# Shaping a minibinder for a putative pre-16S rRNA nuclease

The target is a putative pre-16S rRNA nuclease from Pseudomonadota, possibly a single domain of it.

Target sequence: MLNLTMAQDTHHIHTIETVMGLDFGIAKMGIALGNTLTQTASPLMQFKMDNGKPNWDELLKLIESWQVSTIIIGLPLNVDGTASELGNRAKKFARRLKHQLEEAHRPRPIILADERLTSREAKSLAWEYGLIKSDKEPIDSIASAIMLGSWLRSGEGALLS

The starting design is a 92-residue minibinder: NLSEEYKIFRLELNKILKKLIKKNPDGEFTGEEAVEAFEEIKKKIKKKKSKFRKLAEELIKKYEKKKGEILKIKDVFKEAFEEANELHLKNQ

Here is the predicted structure of the unmutated complex.
């Protein structure tokens, strides 16, 4: 079990980890990297998807080459908290990824994070970093980094079992 | 290329950060130890004109001015991650 906790006076961070944020999409997926001790997150790349399916060998290779220990997948929910069609597909992708990692004998915790809480903060941070030049052009890896940053600060999410 | 140098920089930051926290469980170190950390990173980036090698040099110069000071490891490395991330984004 990944032992990520919010900082407390009596507890120190027990692991220092590279974490990866995934912003699932049908045609492309935004990927971000973060560090649990420093609570920093940054866009890495957009990853090609074929109707919601990645090249699994390439994705697993990427995860391994960056020494990622924990994967956070953003879960797009409707504003009212109900499951969205894209959110259901994201959950299916998450289960497939878990299976692929287990079949490769390289399991990693996968956490599903609620993206509703990051929308307003996401735009603010994107403008601050100069990553969005207008409201019309969101960048997928930026969205992943914003979600990952929110998770690093809150620790909120559901461990995929 | 710049993507590979970003990877080297980040992986070395994480590796050295783990070593420093293990050595210093109170989360503090000296400016001299910060200089030593960034010197190690600089050595891993072989291309002398690399922007990531120059970033390591800038961090070394900054913390050379703080030798003898007690610094928080988390704050020093957070700055380094943020600078590396910003440099990577500028070069996409």
């Amino acid at each position: 079990m990944l032992n990520l906790t919010m900082a407390q006076d009596t507890h120190h961070i027990h692991t220092i980890e590279t974490v990866m944020g995934l912003d699932f999409g049908i045609a492309k997926m935004g990927i971000a990297l973060g560090n649990t001790l420093t609570q920093t997150a940054s866009p890495l790349m957009q990853f090609k998807m074929d109707n919601g399916k990645p090249n699994w060998d390439e994705l697993l290779k990427l995860i391994e080459s960056w020494q990622v220990s924990t994967i956070i997948i953003g879960l797009p929910l409707n504003v009212d908290g109900t499951a969205s069609e894209l959110g259901n597909r994201a959950k299916k992708f998450a289960r497939r990824l878990k299976h692929q990692l287990e079949e490769a004998h390289r399991p990693r915790p996968i956490i599903l994070a609620d993206e509703r809480l990051t929308s307003r903060e996401a735009k603010s941070l994107a403008w601050e970093y100069g990553l969005i030049k207008s409201d019309k052009e969101p960048i997928d890896s930026i969205a992943s980094a914003i979600m990952l940053g929110s998770w690093l600060r809150s620790g909120e999410g559901a461990l995929l079992s | 290329n710049l993507s590979e140098e970003y990877k080297i920089f980040r992986l070395e930051l994480n590796k050295i950060l783990k070593k420093l926290i293990k050595k210093n469980p109170d989360g503090e170190f000296t400016g001299e130890e910060a200089v030593e950390a960034f010197e190690e990173i600089k050595k891993k980036i072989k291309k002398k004109k690399s922007k990531f090698r120059k970033l390591a040099e800038e961090l070394i110069k900054k913390y050379e001015k703080k030798k003898g000071e007690i610094l928080k490891i988390k704050d020093v490395f957070k700055e380094a991650f943020e600078e590396a991330n910003e440099l990577h984004l500028k070069n996409q």

The site spans target strands carrying T18, N35 and T40 to L44, loops carrying I16, L37 and T38, and a helix bearing W66. The binder meets it with helices 1 and 4.

All structures and binding outcomes here come from computation, and none is measured. Each variant makes swaps in the best binder so far, called the template.

## 1. What do L11->E and K18->F do?

In helix 1, binder L11 rests against target W66 and Q67, and binder K18 against target I16.

Result: A large predicted loss, so the template stays. The variant cannot be placed reliably, leaving no contacts to explain why.

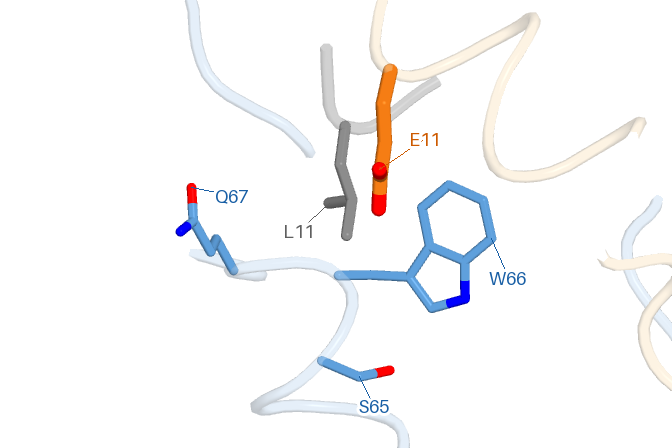
L11->E near target S65, W66 and Q67, with the old side chain gray, the new one orange and target residues blue. Here and below, any dashes link polar atoms that lie close in one sampled model; a bond that most other predictions lack is treated as absent in the text.

## 2. How do F81->L and H88->F fare?

In helix 4, binder F81 touches target N35, T38 and T40, while binder H88 grazes target P43 and L44.

Result: The modelled interaction gets stronger, and this becomes the template. Binder L81 keeps only target N35, but F88 settles against target L44, and binder N14 gains a hydrogen bond to target T18. A nonpolar ring beside leucine may outweigh the lost contacts, though neither swap is tested alone.

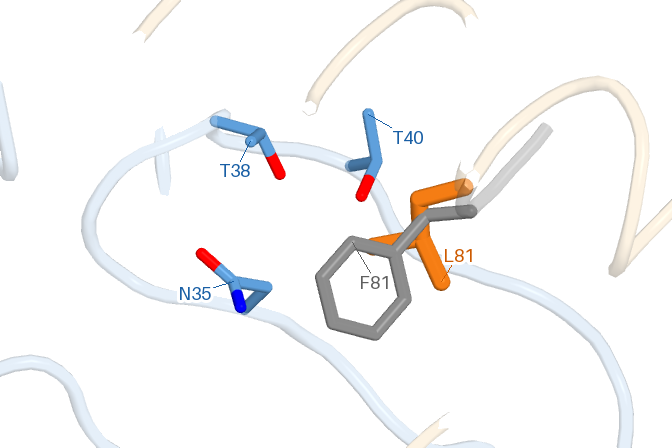
F81->L beside target N35, T38 and T40.

## 3. What about R10->L with L81->F?

Binder R10, in helix 1, lies against target L33 and W66. Binder L81 touches target N35.

Result: A predicted gain, and both swaps carry forward. The pose shifts: binder L10 meets target S42 and W66, and F81 meets target T38 and T40. Binder Y6 leaves target W66 to hydrogen-bond with the target's P43 backbone, and binder K18 bonds to target T18. Leucine may suit the tryptophan's surroundings better than a long, charged arginine does here.

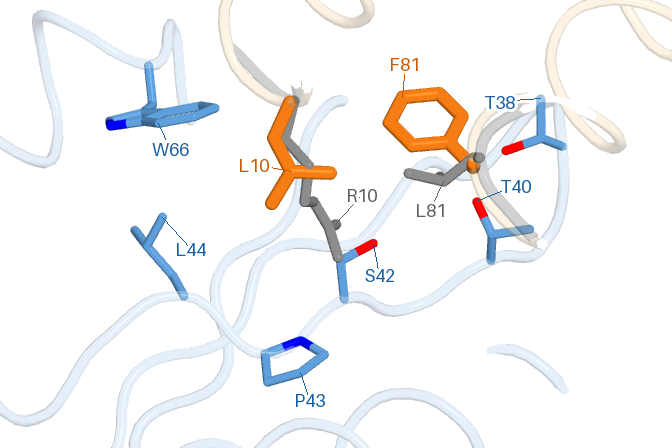
R10->L and L81->F near target T38, T40, S42 and W66, with the old binder laid onto the new pose.

## 4. What follows from K78->I and F81->S?

Binder K78, in helix 4, touches target T38 and hydrogen-bonds to its backbone. Binder F81 covers target T38 and T40.

Result: This variant is expected to be a much weaker binder. I78 touches both target threonines, but its side chain cannot hydrogen-bond, and S81 hardly reaches the target. Removing the ring probably leaves a gap.

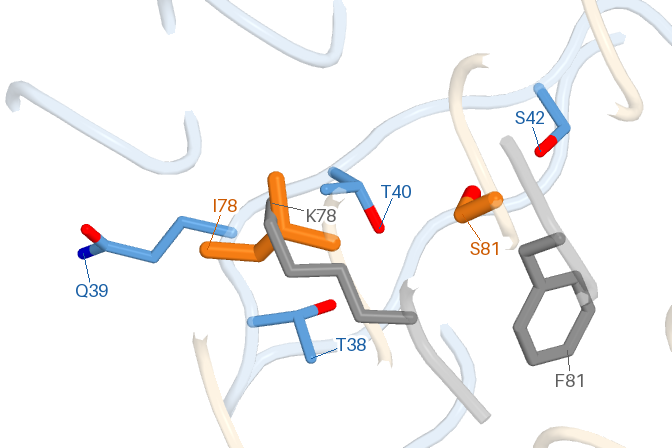
K78->I and F81->S facing target T38, T40 and S42.

## 5. Where do N14->Q and F77->M lead?

Binder N14, in helix 1, hydrogen-bonds to target T18 and the W66 backbone. Binder F77, in helix 4, skims target T38.

Result: The pair is predicted to destabilize the complex. Q14 keeps the backbone bond but only touches target T18, and M77 stays peripheral. Binder K18 loses target I16 and its bond to the Q67 backbone, suggesting that the longer amide disturbs its neighbor.

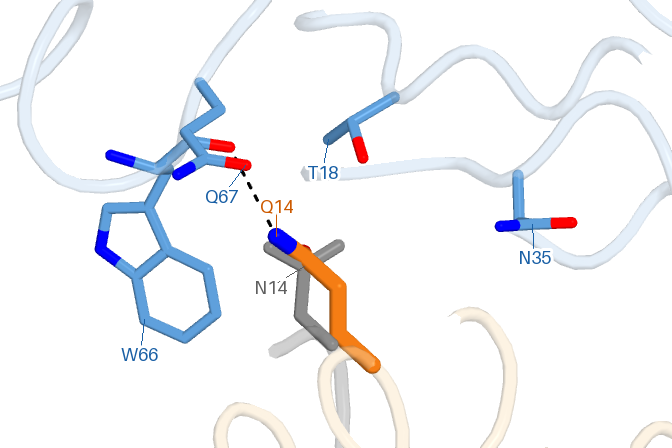
N14->Q among target T18, N35, W66 and Q67.

## 6. What happens with F81->M and E82->Q?

Binder F81 sits on target T38 and T40, and neighboring E82 only brushes the latter.

Result: The modelled interaction gets weaker. M81 reaches both threonines and Q82 remains marginal, while binder K78 loses its backbone hydrogen bond. Flexible methionine may support this patch less well than a rigid ring.

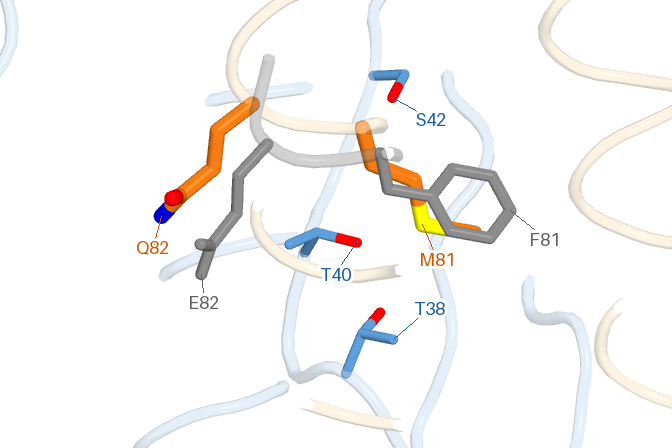
F81->M and E82->Q by target T38, T40 and S42.

## 7. How about N14->L and I21->K?

Binder N14 bonds to target T18 and the W66 backbone. Further along helix 1, I21 contacts target I16 and L37.

Result: Predicted binding is about the same, and the template stays. L14 nestles against target N35 and W66, while K21 keeps isoleucine's partners. New packing plausibly offsets the lost hydrogen bonds.

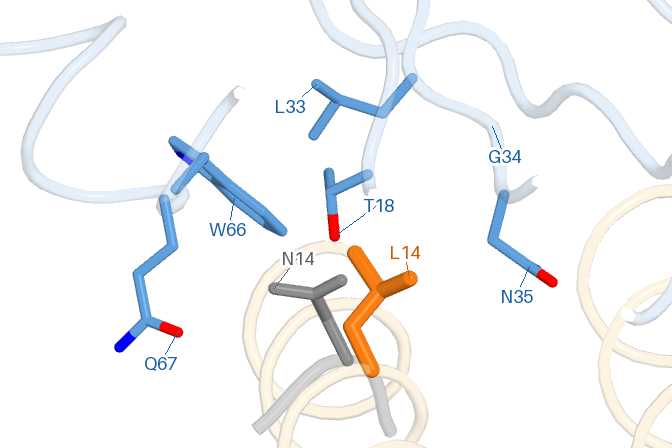
N14->L near target T18, N35 and W66.

## 8. What do N85->L and E86->A change?

In helix 4, binder N85 hydrogen-bonds to target S42 and the A41 backbone. Binder E86 grazes target Y129.

Result: The swaps are predicted to destabilize the complex greatly. L85 trades those bonds for contact with target P43, and A86 has no lasting partner. Leucine may be too bulky and nonpolar for this strand edge, although losing the glutamate could also matter.

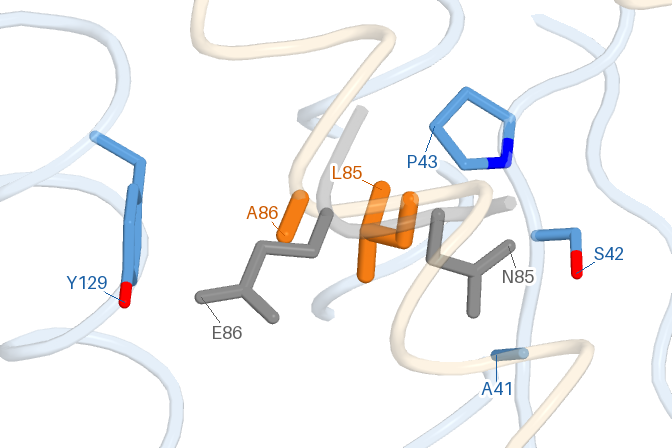
N85->L and E86->A with target A41, S42, P43 and Y129.

## 9. How do L10->I and K18->S play out?

Binder L10 touches target S42 and W66. Binder K18 lies along target I16 and hydrogen-bonds to target T18 and Q67.

Result: The modelled interaction gets far weaker. I10 loses target S42, and S18 scarcely reaches target I16. Serine seems too short to replace lysine, and isoleucine's branch near the backbone may fit poorly.

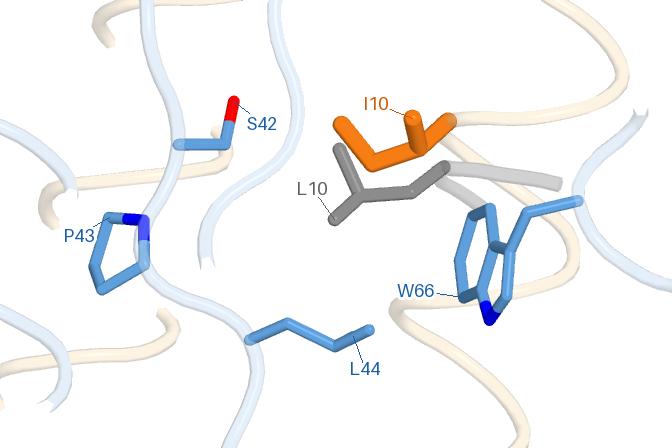
L10->I near target S42, P43, L44 and W66.

## 10. What comes of K18->R and K74->F?

Binder K18 links target I16, T18 and Q67, while K74, in helix 4, leans on target L37.

Result: The predicted loss is large. F74 retains target L37, but R18 engages only target I16, including a hydrogen bond to its backbone. The pose shifts, separating binder Y6 from target P43 and binder L10 from target S42. Positive charge alone is apparently insufficient at position 18.

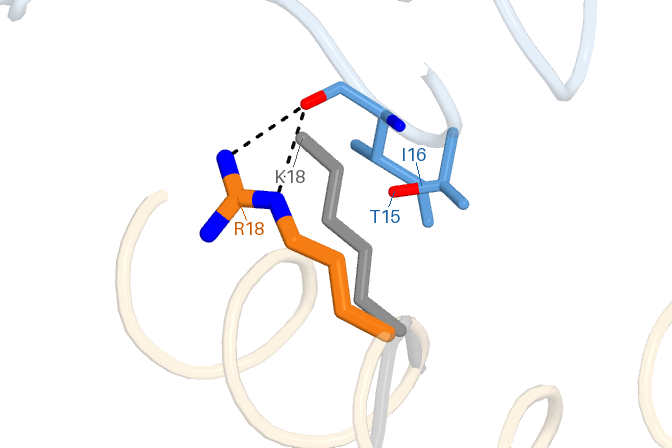
K18->R by target T15 and I16, with the old binder laid onto the new pose.

## 11. What if K7->H accompanies L10->I?

In helix 1, binder K7 touches target L44, and binder L10 spans target S42 and W66.

Result: A much weaker binder is expected. H7 adds target W66, but I10 again loses target S42, and binder K18 loses hydrogen bonds. The repeat casts suspicion on isoleucine's shape without isolating it.

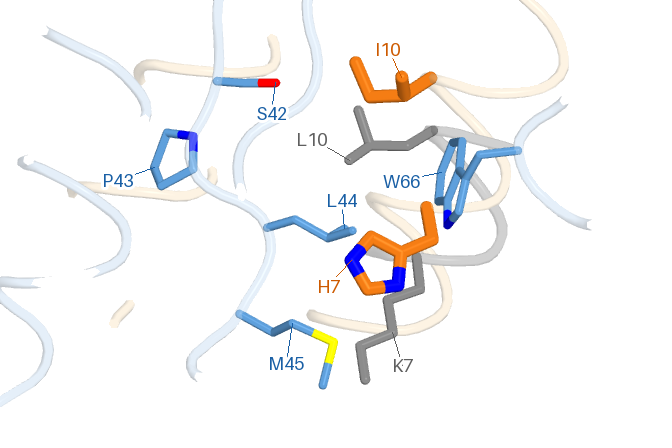
L10->I and K7->H around target S42, L44 and W66.

## 12. What do L11->R and N14->L do together?

Binder L11 touches target W66, and binder N14 bonds to target T18 and the W66 backbone.

Result: The pair is predicted to stabilize the complex and enters the template. R11 keeps target W66 and adds a hydrogen bond to the target's S65 backbone. L14 contacts target N35 and W66, and binder P25 gains a backbone bond with target H14. Since N14->L appeared in a neutral variant earlier, arginine probably contributes, pairing a nonpolar stem with a hydrogen-bonding tip.

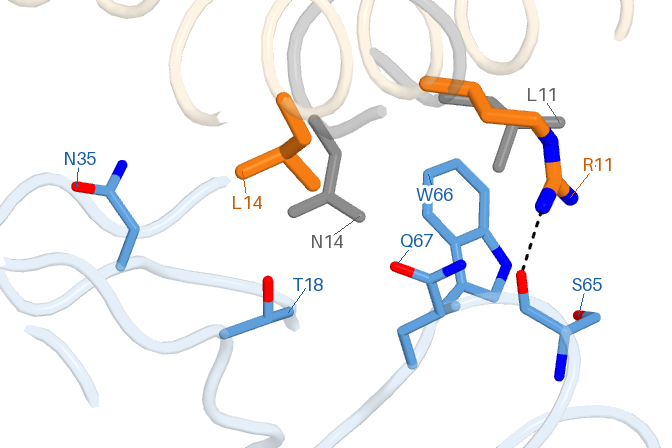
N14->L and L11->R against target N35, S65 and W66.

## 13. How do K7->Y and R11->K compare?

Binder K7 contacts target L44. Binder R11 engages target W66 and the S65 backbone.

Result: The modelled interaction hardly changes, so the template stays. Y7 adds target W66 and a bond to the L44 backbone, while K11 loses the bond to target S65. The two effects may cancel.

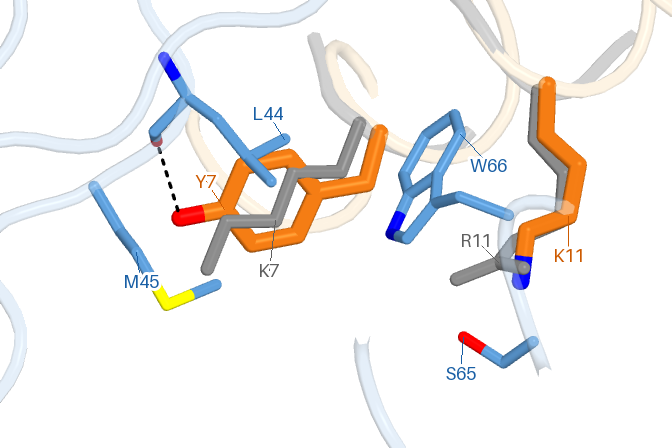
K7->Y and R11->K near target L44, S65 and W66.

## 14. What about D26->E and N85->A?

Binder loop residue D26 has a backbone hydrogen bond with target H14. Binder N85 bonds to target A41 and S42.

Result: No clear gain or loss is predicted, and neither swap is kept. E26 preserves its bond, while A85 gives up asparagine's bonds and touches target P43. Those bonds appear dispensable when the replacement is small.

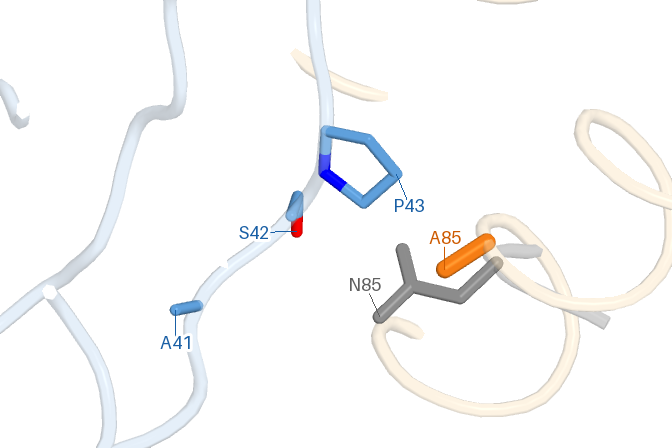
N85->A over target A41, S42 and P43.

## 15. Where do K7->I and K78->R take the design?

Binder K7 rests on target L44, and binder K78 on target T38 and T40.

Result: Expected binding stays level, and the template is retained. I7 adds target W66, and R78 hydrogen-bonds to the target's T38 backbone. The contacts do not explain why these additions bring nothing.

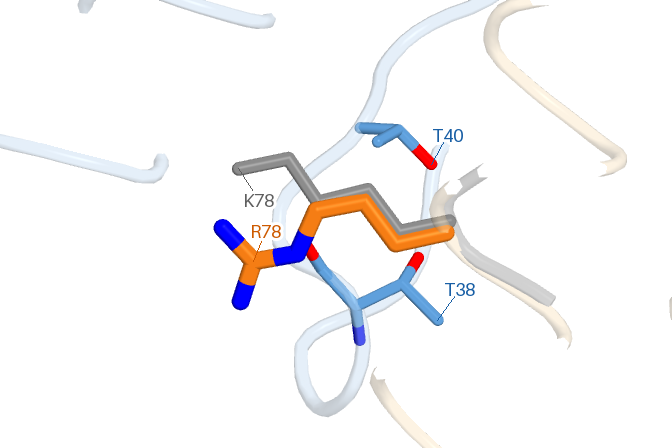
K78->R beside target T38 and T40.

## 16. What happens with K18->L and N85->D?

Binder K18 touches target I16 and bonds to target T18. Binder N85 bonds to target S42 and the A41 backbone.

Result: The modelled interaction becomes much weaker. L18 keeps only target I16, D85 keeps only target S42, and the backbone pairing of binder P25 with target H14 disappears. Neither new side chain normally donates a hydrogen bond, and aspartate may pay a penalty for burying its charge.

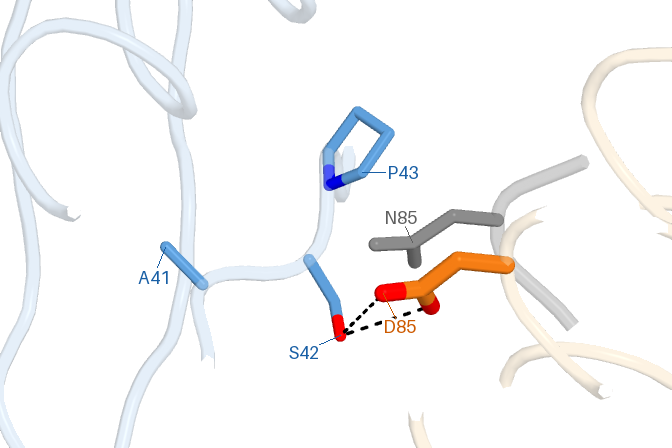
N85->D next to target A41, S42 and P43.

## What this target wants

The best design is variant 12, carrying R10->L, L11->R, N14->L and H88->F. It is expected to be a far stronger binder than the start, and its interface is confidently modelled.

Final sequence: NLSEEYKIFLRELLKILKKLIKKNPDGEFTGEEAVEAFEEIKKKIKKKKSKFRKLAEELIKKYEKKKGEILKIKDVFKEAFEEANELFLKNQ

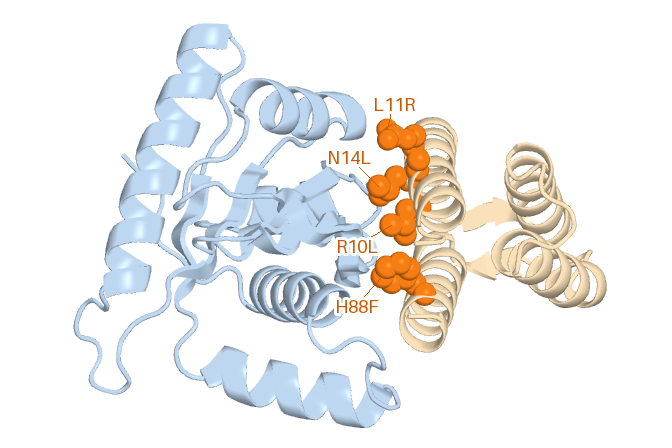
The final complex, with the target pale blue, the binder pale orange and side chains that differ from the start as orange spheres.

On binder helix 1, the predictions favor surrounding target W66 with leucines at 10 and 14 and an arginine at 11 that reaches the target's S65 backbone. They also favor lysine at 18, bridging target I16 and T18. Binder position 7 is more tolerant, accepting lysine, tyrosine or isoleucine.

On helix 4, they favor phenylalanines at 81 and 88, over target T40 and P43 respectively, and a compact, neutral asparagine or alanine at 85.

Because swaps come in pairs, the cautions are inferences. The predictions argue against replacing binder K18, and against isoleucine at 10, glutamate at 11, glutamine at 14, serine or methionine at 81, and leucine or aspartate at 85.